The starting design is an 85-residue minibinder that rests its first two helices against a patch made mostly of loops on its target, a substrate-binding domain-containing protein from a Verrucomicrobiota bacterium. Every structure and binding outcome described here is computed rather than measured.

Target sequence: MRLSSQKKKVTIHDVAALTGVSYQTVSRVINGMPEVSATTRARIQKVLAEVGFRPNLTARQLASKRSTTVGLVTFATNFYGPSQIMVNSEQASKEFGLTFMFSGILEPSTRDIRRAVDELCAHQVCGILIHLPWEVDLRDLQDVCRDVPIVAADSDFGFECPSVFINQELGSRKATRHLLQVGHKKVAHIRGPVLWRAAKLRYIGWQKELKAARLPLGPVVDGDWTAESGFKAAQELISNHWGKFTAIVVANDQMALGAIRAFEESSIRIPQKISLVGFDDIPEAGFFRPPLSTIKQDFASLGRLSIQCLMAKVDPSQPPLTNRTIQPFFIERASTAPPAKPNTPAQGPNRIPTTPHQLRKQI

Starting binder sequence: MSNLSPETLESAARILLRNGGFTPSIKTRAQAFKAFAKSVAMGYQLRASASGKTPEEELDEVLRRNPDLRRRLEAMIDEALRKRR

Structure prediction before any mutation:
């Protein structure tokens, strides 16, 4: 957005105006030329530091082989999404013959992100991936995009930036759609923390699919991605919302694990009484009891495409890689079934179901 | 929560209001502040207070030190509650 809108950045002319000297004098200070008095140099250098002026890094710098290191700015955490993005970005870097460095942030502030970017630039990285798990509005980072090739990995900064996304909203729509297609009409949601972009988008996907089917929203209970919070959220659904849902879209697999345990402790069978769909397809999801129906996120492709997008920016002989969106997939396992059907007239023992769903319903 | 800048807290409030982070059961300013404090703790993975304070108690301390922030948050919450009634 801002890169295409011709928004002004701090220029040499701006620094000259702030310091009361000519453009040429500021340029001499930036380039280390001796024709500037010590007093004037110090004053200009102070203003340069205060406004955060940095020369652009270019494909020329990479072509000179000054750096084969790529950087990652992210929230340093054990949560599955950010951890998988970090690991897969590092693996993809190795596949491209690159070394990898990261700088972690603690809060979604321009100051902390700029500190992290400055640290990476001090080590002369040739490009930076940024993954922020939170919903943010960081329009002030446009200057960073000019100084260093930047690619957003499953992030939206509020300005135009080369980006690779997993379609979080569509994933949640697919999870919800499956439940509607097998006959559910009362679908609850265990929501992730809504300050996270993925949690907000998965909530929107659940809402939109129910609205498109002309169904009311079911109960929503918030968790914090952890299995413990999923356990507590399911306890609240049982205690305060029983009868208002037959299925649950859970914003991640770990909360689904906790929810499954809460239903088991209350003697509520999954999928026979309540259907449940997770999100992520973590390696353990097929080994839950029951094995978990979920949405697969392809973090390996996210890592590879993000590095490819970055490398396309630093090599002018390559066509630019357009922004990419990775489609998540529904993985059907054993945690979903049609809702309990009404009593049917008795049939003889020779009736044989013709589909897996019919078999499941008769068990 | 005291580790977060006032600007981060204000931005979080705007995000929560824009994105439907307050449930329809929230009817009062006090309920809204409690929900806001919980959402910030959950979203930014703040460690439990060494003193045992709840996220609501920590937010109240931050707002006592930042009266302009409190006023702006109160205005946002009041407007949101009027629109939902």
């Amino acid at each position: 957005m801002r890169l295409s809108s011709q928004k002004k950045k701090v220029t040499i002319h701006d620094v000259a105006a702030l310091t009361g000297v000519s453009y040429q004098t500021v340029s001499r200070v930036i380039n280390g030329m001796p024709e500037v008095s010590a007093t004037t140099r110090a004053r200009i250098q102070k203003v340069l530091a205060e406004v955060g002026f940095r020369p652009n890094l270019t494909a020329r710098q990479l072509a000179s082989k000054r750096s084969t290191t790529v950087g990652l700015v992210t929230f340093a955490t054990n949560f599955y999404g950010p951890s998988q993005i970090m690991v897969n970005s590092e693996q993809a870097s190795k596949e491209f013959g690159l070394t990898f460095m990261f700088s972690g942030i603690l809060e979604p502030s321009t100051r902390d992100i700029r500190r992290a970017v400055d640290e990476l630039c001090a080590h002369q990285v040739c490009g930076i991936l940024i993954h922020l798990p939170w919903e943010v509005d960081l329009r002030d980072l446009q200057d960073v995009c000019r100084d260093v090739p930047i690619v957003a990995a499953d992030s939206d900064f509020g300005f135009e930036c080369p980006s690779v996304f997993i379609n979080q909203e569509l994933g949640s729509r697919k999870a919800t759609r499956h439940l509607l297609q097998v006959g559910h009409k009362k679908v609850a949601h265990i929501r992730g923390p809504v300050l996270w972009r993925a949690a907000k988008l998965r909530y929107i996907g659940w809402q939109k699919e129910l609205k498109a089917a002309r169904l009311p929203l079911g109960p929503v209970v918030d968790g914090d991605w952890t299995a413990e919070s999923g356990f507590k959220a399911a306890q609240e659904l049982i205690s305060n919302h029983w009868g208002k849902f037959t299925a649950i879209v859970v914003a991640n697999d770990q909360m689904a694990l906790g929810a499954i345990r809460a239903f088991e402790e209350s003697s509520i069978r999954i999928p026979q009484k309540i259907s449940l769909v997770g999100f992520d397809d973590i390696p353990e999801a097929g080994f839950f009891r029951p094995p978990l129906s979920t949405i697969k996120q392809d973090f390996a492709s996210l890592g590879r495409l993000s590095i490819q997008c970055l490398m396309a920016k630093v090599d002018p002989s390559q066509p630019p890689l357009t922004n990419r969106t990775i489609q998540p997939f529904f993985i059907e396992r054993a945690s979903t079934a049609p809702p309990a059907k009404p009593n049917t007239p008795a049939q003889g023992p020779n009736r044989i179901p013709t589909t897996p769903h019919q078999l499941r319903k008769q068990i | 929560m005291s580790n977060l800048s006032p600007e981060t807290l204000e931005s979080a409030a705007r995000i929560l209001l824009r994105n439907g982070g307050f449930t329809p059961s929230i009817k009062t300013r006090a309920q809204a502040f409690k929900a806001f404090a919980k959402s910030v703790a959950m979203g930014y993975q703040l460690r439990a207070s060494a003193s045992g304070k709840t996220p609501e108690e920590e937010l109240d301390e931050v707002l006592r030190r930042n009266p302009d922030l409190r006023r702006r948050l109160e205005a946002m919450i009041d407007e949101a509650l009027r629109k939902r009634r």

On binder helix 1, Thr8 hydrogen-bonds to target Glu107, while Ala12, Ile15 and Leu16 gather around target Leu195. Binder Arg18 and Asn19 both engage target Glu135. At the end of helix 2, the backbone of Gly43 hydrogen-bonds to target Trp134 and Trp196, and neighbouring Tyr44 lies against target Pro108, Trp134 and Leu195. Each candidate changes the best binder so far, the incumbent.

Problem: What do the helix changes p.Ala12Ile and p.Gly43Ile do alongside the loop changes p.Gly20Gln and p.Gln45Phe?

Solution: They are predicted to weaken binding greatly, and no reliable placement of the binder emerges. A branched isoleucine may crowd the spot where Gly43 brings its backbone up to the target tryptophans, but any of the four changes could contribute.

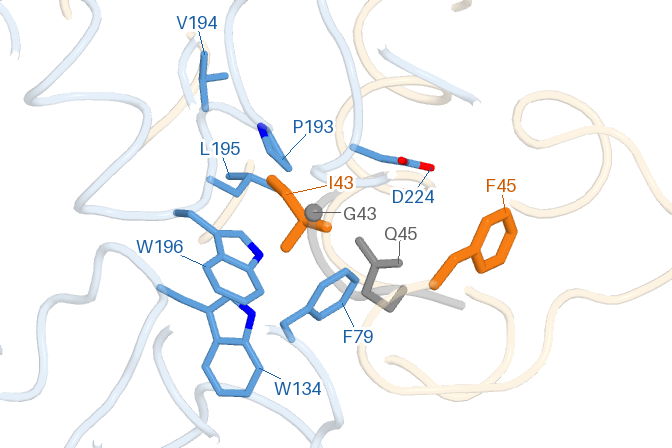
Changes p.Gly43Ile and p.Gln45Phe are laid onto the earlier pose near target Phe79, Trp134 and Trp196, with old side chains gray, new ones orange and target residues blue. The close-ups each come from a single predicted structure, whose polar contacts are dashed; the text counts only contacts that most of the models share.

Problem: How does p.Gly20Glu, in the loop after helix 1, fare?

Solution: It is predicted to strengthen binding and gives a new incumbent. Glycine has no consistent partner here, whereas Glu20 hydrogen-bonds to target Tyr203 and Gln207, rests against that tyrosine, and bonds through its backbone to target Arg191. Glutamate probably helps by carrying hydrogen-bond acceptors far enough to reach this polar face of a target helix.

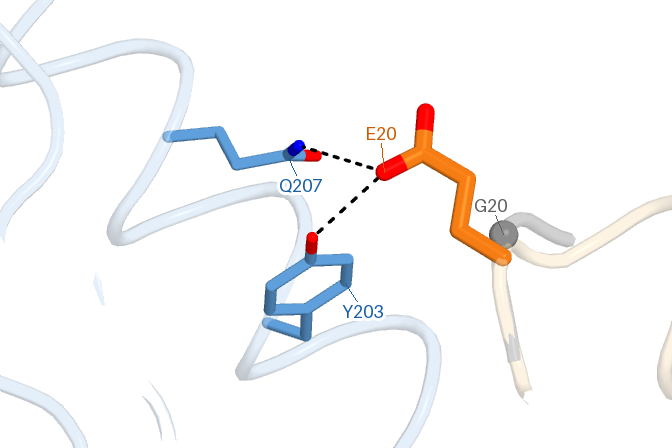
Change p.Gly20Glu is shown with target Tyr203 and Gln207.

Problem: What happens with p.Thr8His and p.Ile15Lys in helix 1, plus p.Met42Asn and p.Gly43Val in helix 2?

Solution: Predicted binding weakens sharply, leaving the pose uncertain. All four original residues touch the target. Lysine puts a charge where Ile15 covers target Leu195, and valine adds branching at position 43, though neither can be singled out as the cause.

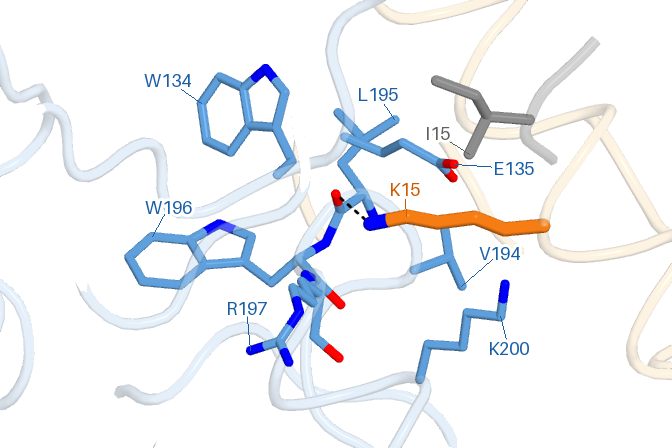
Change p.Ile15Lys appears with target Glu135, Leu195 and Lys200.

Problem: Where does p.Ser5Asp, in the opening loop, lead when joined by the helix changes p.Ala12Val and p.Gly43Tyr?

Solution: This candidate is also expected to weaken binding greatly. In the incumbent, the Ser5 backbone bonds to target Glu107 and Ala12 meets target Leu195. Aspartate might repel that glutamate, and the larger helix residues might not fit, but there is no dependable pose to check.

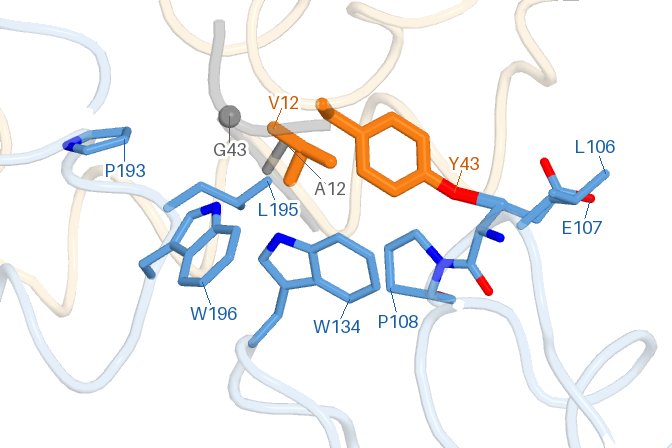
Changes p.Gly43Tyr and p.Ala12Val are drawn with target Pro108, Trp134, Leu195 and Trp196.

Problem: What does p.Met42Thr, late in helix 2, do alone?

Solution: Predicted binding is essentially unchanged, so the incumbent stays. The shorter threonine still touches target Asp224 but no longer reaches Gly223, while binder Asn19 gains a hydrogen bond to the backbone of target Val194. Methionine's length seems dispensable.

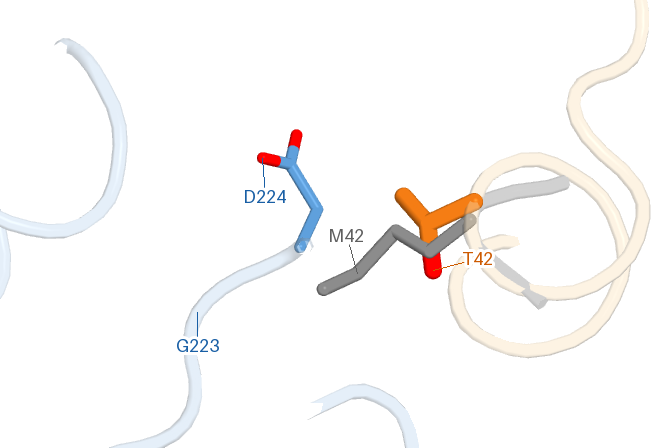
Change p.Met42Thr is shown beside target Gly223 and Asp224.

Problem: What comes of p.Gly21Asn, in the loop after helix 1?

Solution: Modelled binding stays about level, and the change is not kept. Where glycine only grazes the surface, Asn21 leans on target Tyr203 and makes a backbone hydrogen bond to target Arg191. However, Glu20 loses its own bond to that arginine, and Arg18 loses its salt bridge to target Glu135. The gains and losses may simply cancel.

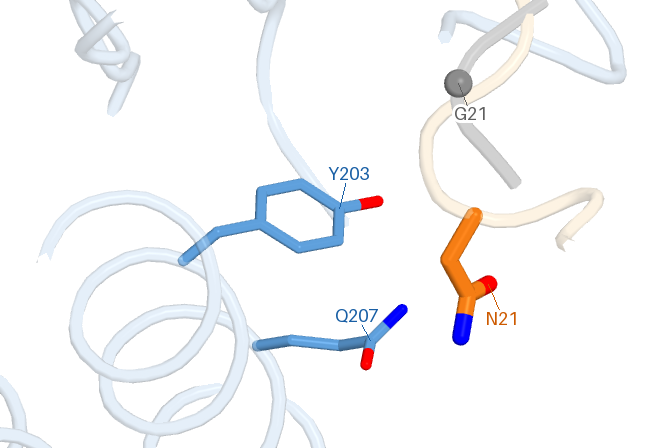
Change p.Gly21Asn appears with target Tyr203 and Gln207, with the old binder laid onto the new pose.

Problem: How does helix 1 respond to p.Ile15Tyr?

Solution: The change is predicted to weaken binding. Tyrosine keeps isoleucine's contacts with target Glu135 and Leu195, reaches target Lys200 and hydrogen-bonds to the backbone of target Val194. Yet the Arg18 salt bridge disappears, Asn19 leaves target Lys200, and Leu4 leaves target Glu107. The large ring seems to make its contacts at other residues' expense.

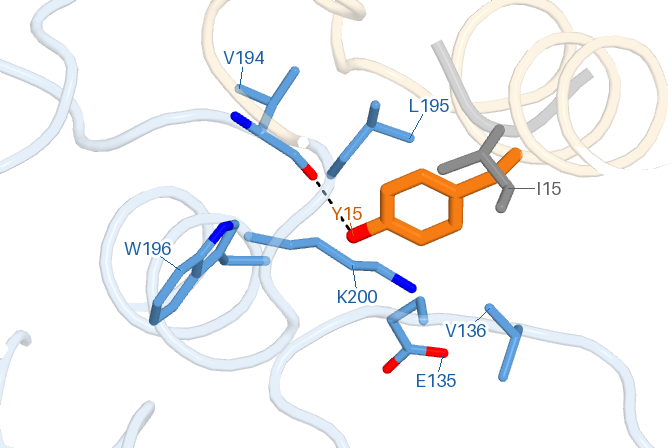
Change p.Ile15Tyr is drawn with target Glu135, Val194, Leu195 and Lys200.

Problem: What if the helices take p.Ala12Ser, p.Ile15Val and p.Tyr44His, and the loop takes p.Glu20His?

Solution: Computed binding weakens greatly, and the binder moves. Positions 12, 15 and 44 all leave target Leu195: Ser12 and Val15 now meet target Pro108, and His44 bonds to target Glu107. His20 touches target Glu135 instead of making glutamate's hydrogen bonds. Smaller or more polar side chains plausibly loosen the hydrophobic cluster that positions the binder.

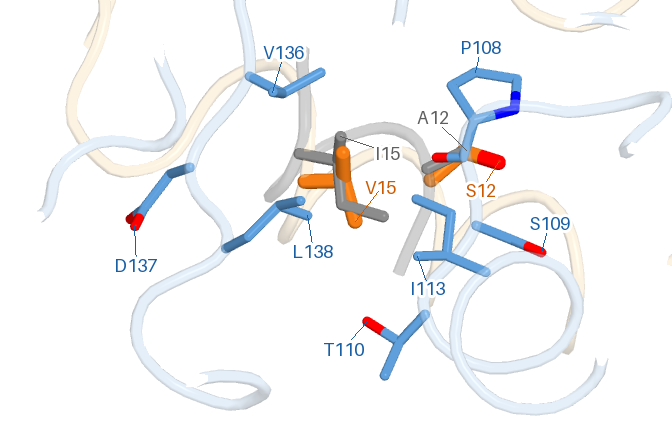
Changes p.Ile15Val and p.Ala12Ser appear with target Pro108, Val136 and Asp137, with the old binder laid onto the new pose.

Problem: What follows from p.Ile15Ala and p.Gly43Ser in the helices, with p.Glu20Phe in the loop?

Solution: Together they are predicted to weaken binding. Ala15 hardly reaches target Glu135 and Leu195, Phe20 trades hydrogen bonds for packing around target Tyr203, and Thr8 loses its bond to target Glu107. Ser43 bonds to the target backbone at Val194 and Leu195 and keeps the link to Trp196, but not Trp134. The new contacts apparently fail to cover the losses.

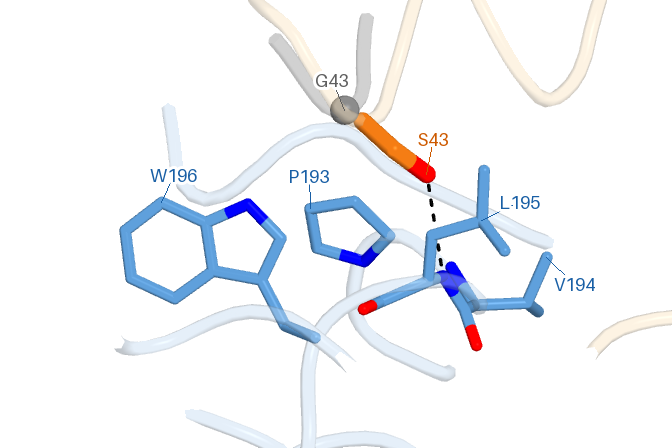
Change p.Gly43Ser is shown with target Val194, Leu195 and Trp196.

Problem: How do the loop changes p.Leu4Tyr and p.Gln45Arg combine with p.Gly43Trp in helix 2?

Solution: Predicted binding is much weaker, and the pose shifts. Trp43 lies against target Pro108, Trp134 and Leu195 but lacks glycine's backbone bonds, and Tyr4 loses leucine's contact with target Glu107. Arg45 gives up target Phe75 and forms a salt bridge with target Asp224. Extra bulk and a charge pair appear to be poor substitutes for the original fit.

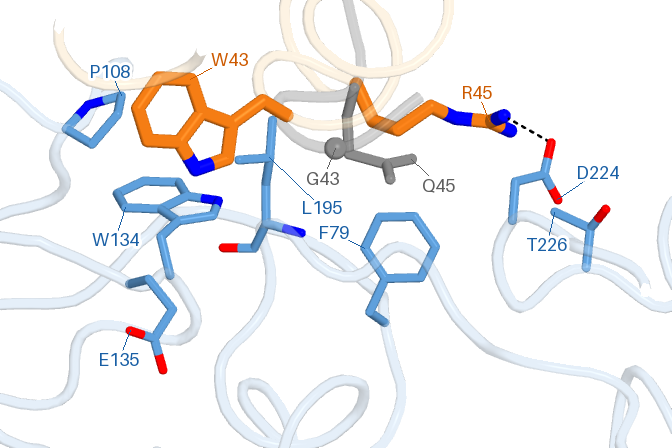
Changes p.Gly43Trp and p.Gln45Arg are drawn with target Phe79, Trp134, Leu195 and Asp224.

Problem: What about p.Leu16Phe in helix 1, with the loop changes p.Leu4Val and p.Arg47Lys?

Solution: The trio is predicted to strengthen binding and is carried forward. Phe16 keeps leucine's contact with target Val194, though not Leu195, and binder Asn19 gains a hydrogen bond to that valine's backbone. Val4 only brushes target Glu107, and position 47 still has no regular partner. The ring may suit the nonpolar valine, but its contribution is not isolated.

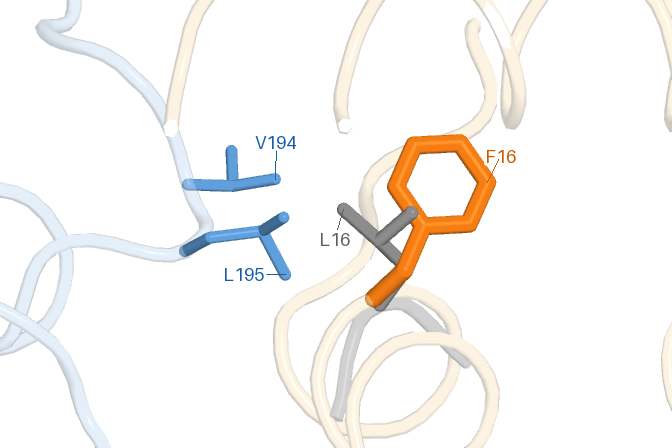
Change p.Leu16Phe appears beside target Val194 and Leu195.

Problem: What results from p.Asn3Gly in the opening loop, with p.Leu17Ile, p.Met42Thr and p.Arg72Lys in helices 1, 2 and 4?

Solution: Modelled binding strengthens, making this candidate the incumbent. The contacts do not explain why. Position 3 skims target Glu107 before and after, and positions 17 and 72 make no lasting contact. Thr42 again keeps target Asp224 and drops Gly223, a change that makes little difference alone in the earlier candidate.

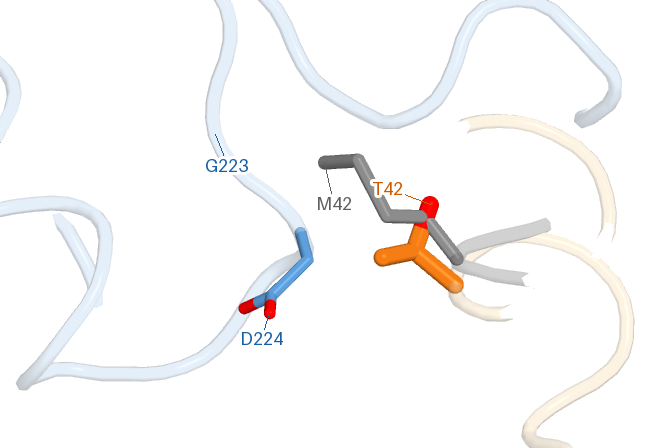
Change p.Met42Thr is drawn with target Gly223 and Asp224.

Problem: How does p.Gly3Arg in the opening loop fare with the helix changes p.Ile15Tyr and p.Ser39Leu?

Solution: The set is expected to weaken binding greatly. Arg3 settles against target Glu107 and Leu39 against target Val194 and Leu195, which their predecessors scarcely reach. Tyr15 leaves target Glu135 and picks up Val194 and Lys200. The binder shifts, Ser5 and Thr8 lose their bonds to target Glu107, and Phe16 loses its contact, suggesting an overfilled centre.

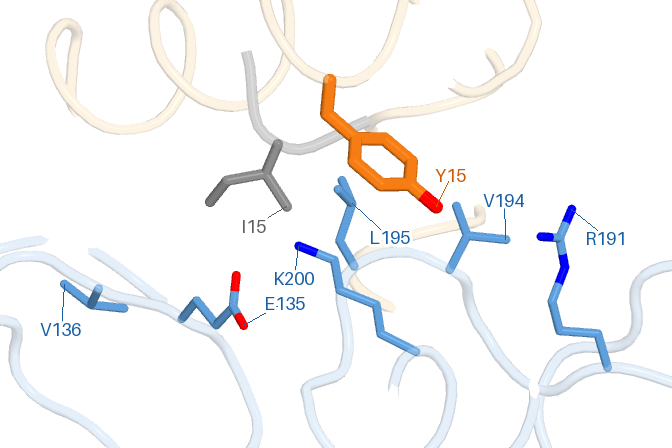
Change p.Ile15Tyr is shown with target Glu135, Val194, Leu195 and Lys200.

Problem: What do p.Thr8Arg and p.Asn19Val in helix 1 do with the loop change p.Gln45Asn?

Solution: A large weakening of binding is predicted. Arg8 bonds to target Thr110 and nearby backbone in place of target Glu107, which Ser5 also releases. Val19 adds packing, but its side chain cannot replace asparagine's hydrogen bond to the backbone of target Val194. The shorter Asn45 keeps target Phe75 and Phe79 while losing the bond to Thr77. Both reach and polarity seem to matter.

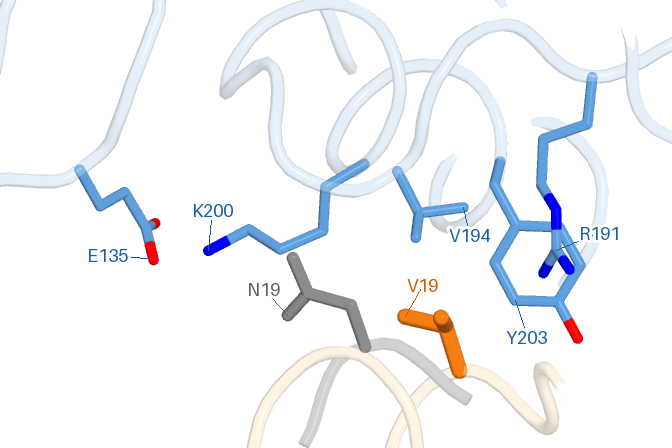
Change p.Asn19Val appears with target Arg191, Val194, Lys200 and Tyr203.

Problem: What happens when the helix changes p.Asn19Val and p.Val40Glu join the loop changes p.Glu20Leu and p.Gln45Leu?

Solution: They are predicted to weaken binding severely, with no trustworthy pose. Nonpolar side chains at 19, 20 and 45 cannot supply the incumbent's hydrogen bonds to target Val194, Tyr203 and Thr77, and Glu40 may bring a charge near target Leu195. Either effect could contribute.

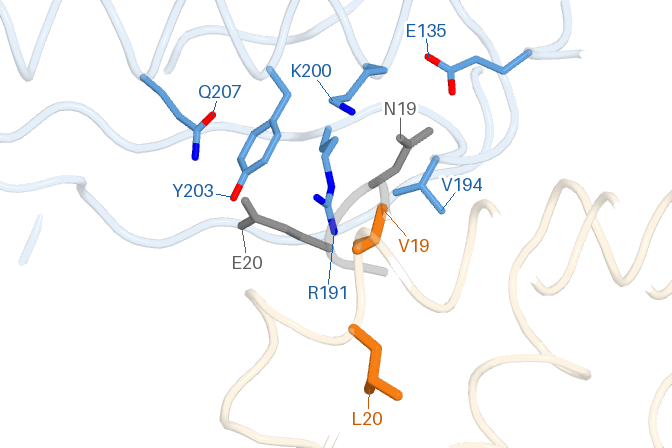
Changes p.Asn19Val and p.Glu20Leu are laid onto the earlier pose near target Arg191, Val194 and Tyr203.

The best design carries p.Asn3Gly, p.Leu4Val, p.Leu16Phe, p.Leu17Ile, p.Gly20Glu, p.Met42Thr, p.Arg47Lys and p.Arg72Lys. Together these are predicted to strengthen binding greatly over the start, with a confidently modelled interface.

Final binder sequence: MSGVSPETLESAARIFIRNEGFTPSIKTRAQAFKAFAKSVATGYQLKASASGKTPEEELDEVLRRNPDLRRKLEAMIDEALRKRR

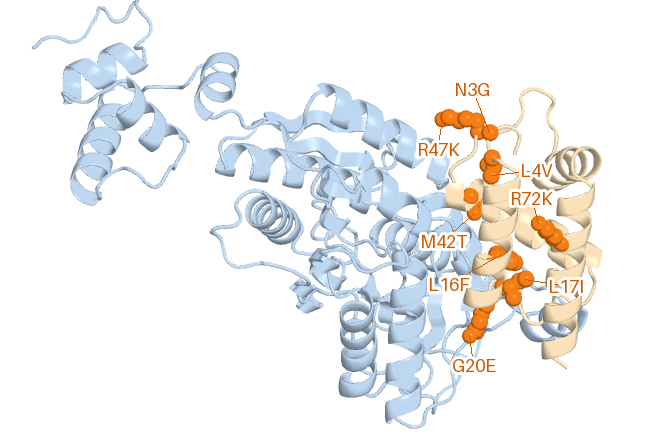
The final complex shows the target in pale blue and the binder in pale orange, with side chains that differ from the start as orange spheres.

The predictions favor a closely fitted hydrophobic centre: binder Ala12, Ile15 and Tyr44 around target Leu195, with Phe16 on target Val194. They also favor glycine at binder position 43, whose backbone reaches target Trp134 and Trp196. Every candidate replacing it fares worse, although none changes it alone. Position 42 accepts methionine or threonine.

Around that centre, the predictions prefer polar side chains of suitable length: binder Thr8 for target Glu107, Arg18 for target Glu135, Asn19 for the backbone of target Val194, and Gln45 for target Thr77. Binder Glu20, facing target Tyr203, is the only improvement traced to a single change. They argue against tyrosine at 15, and more tentatively against bulk at 43, shrinking the hydrophobic cluster, or making the polar rim greasy. Above all, they disfavor new contacts that come at the cost of the existing fit.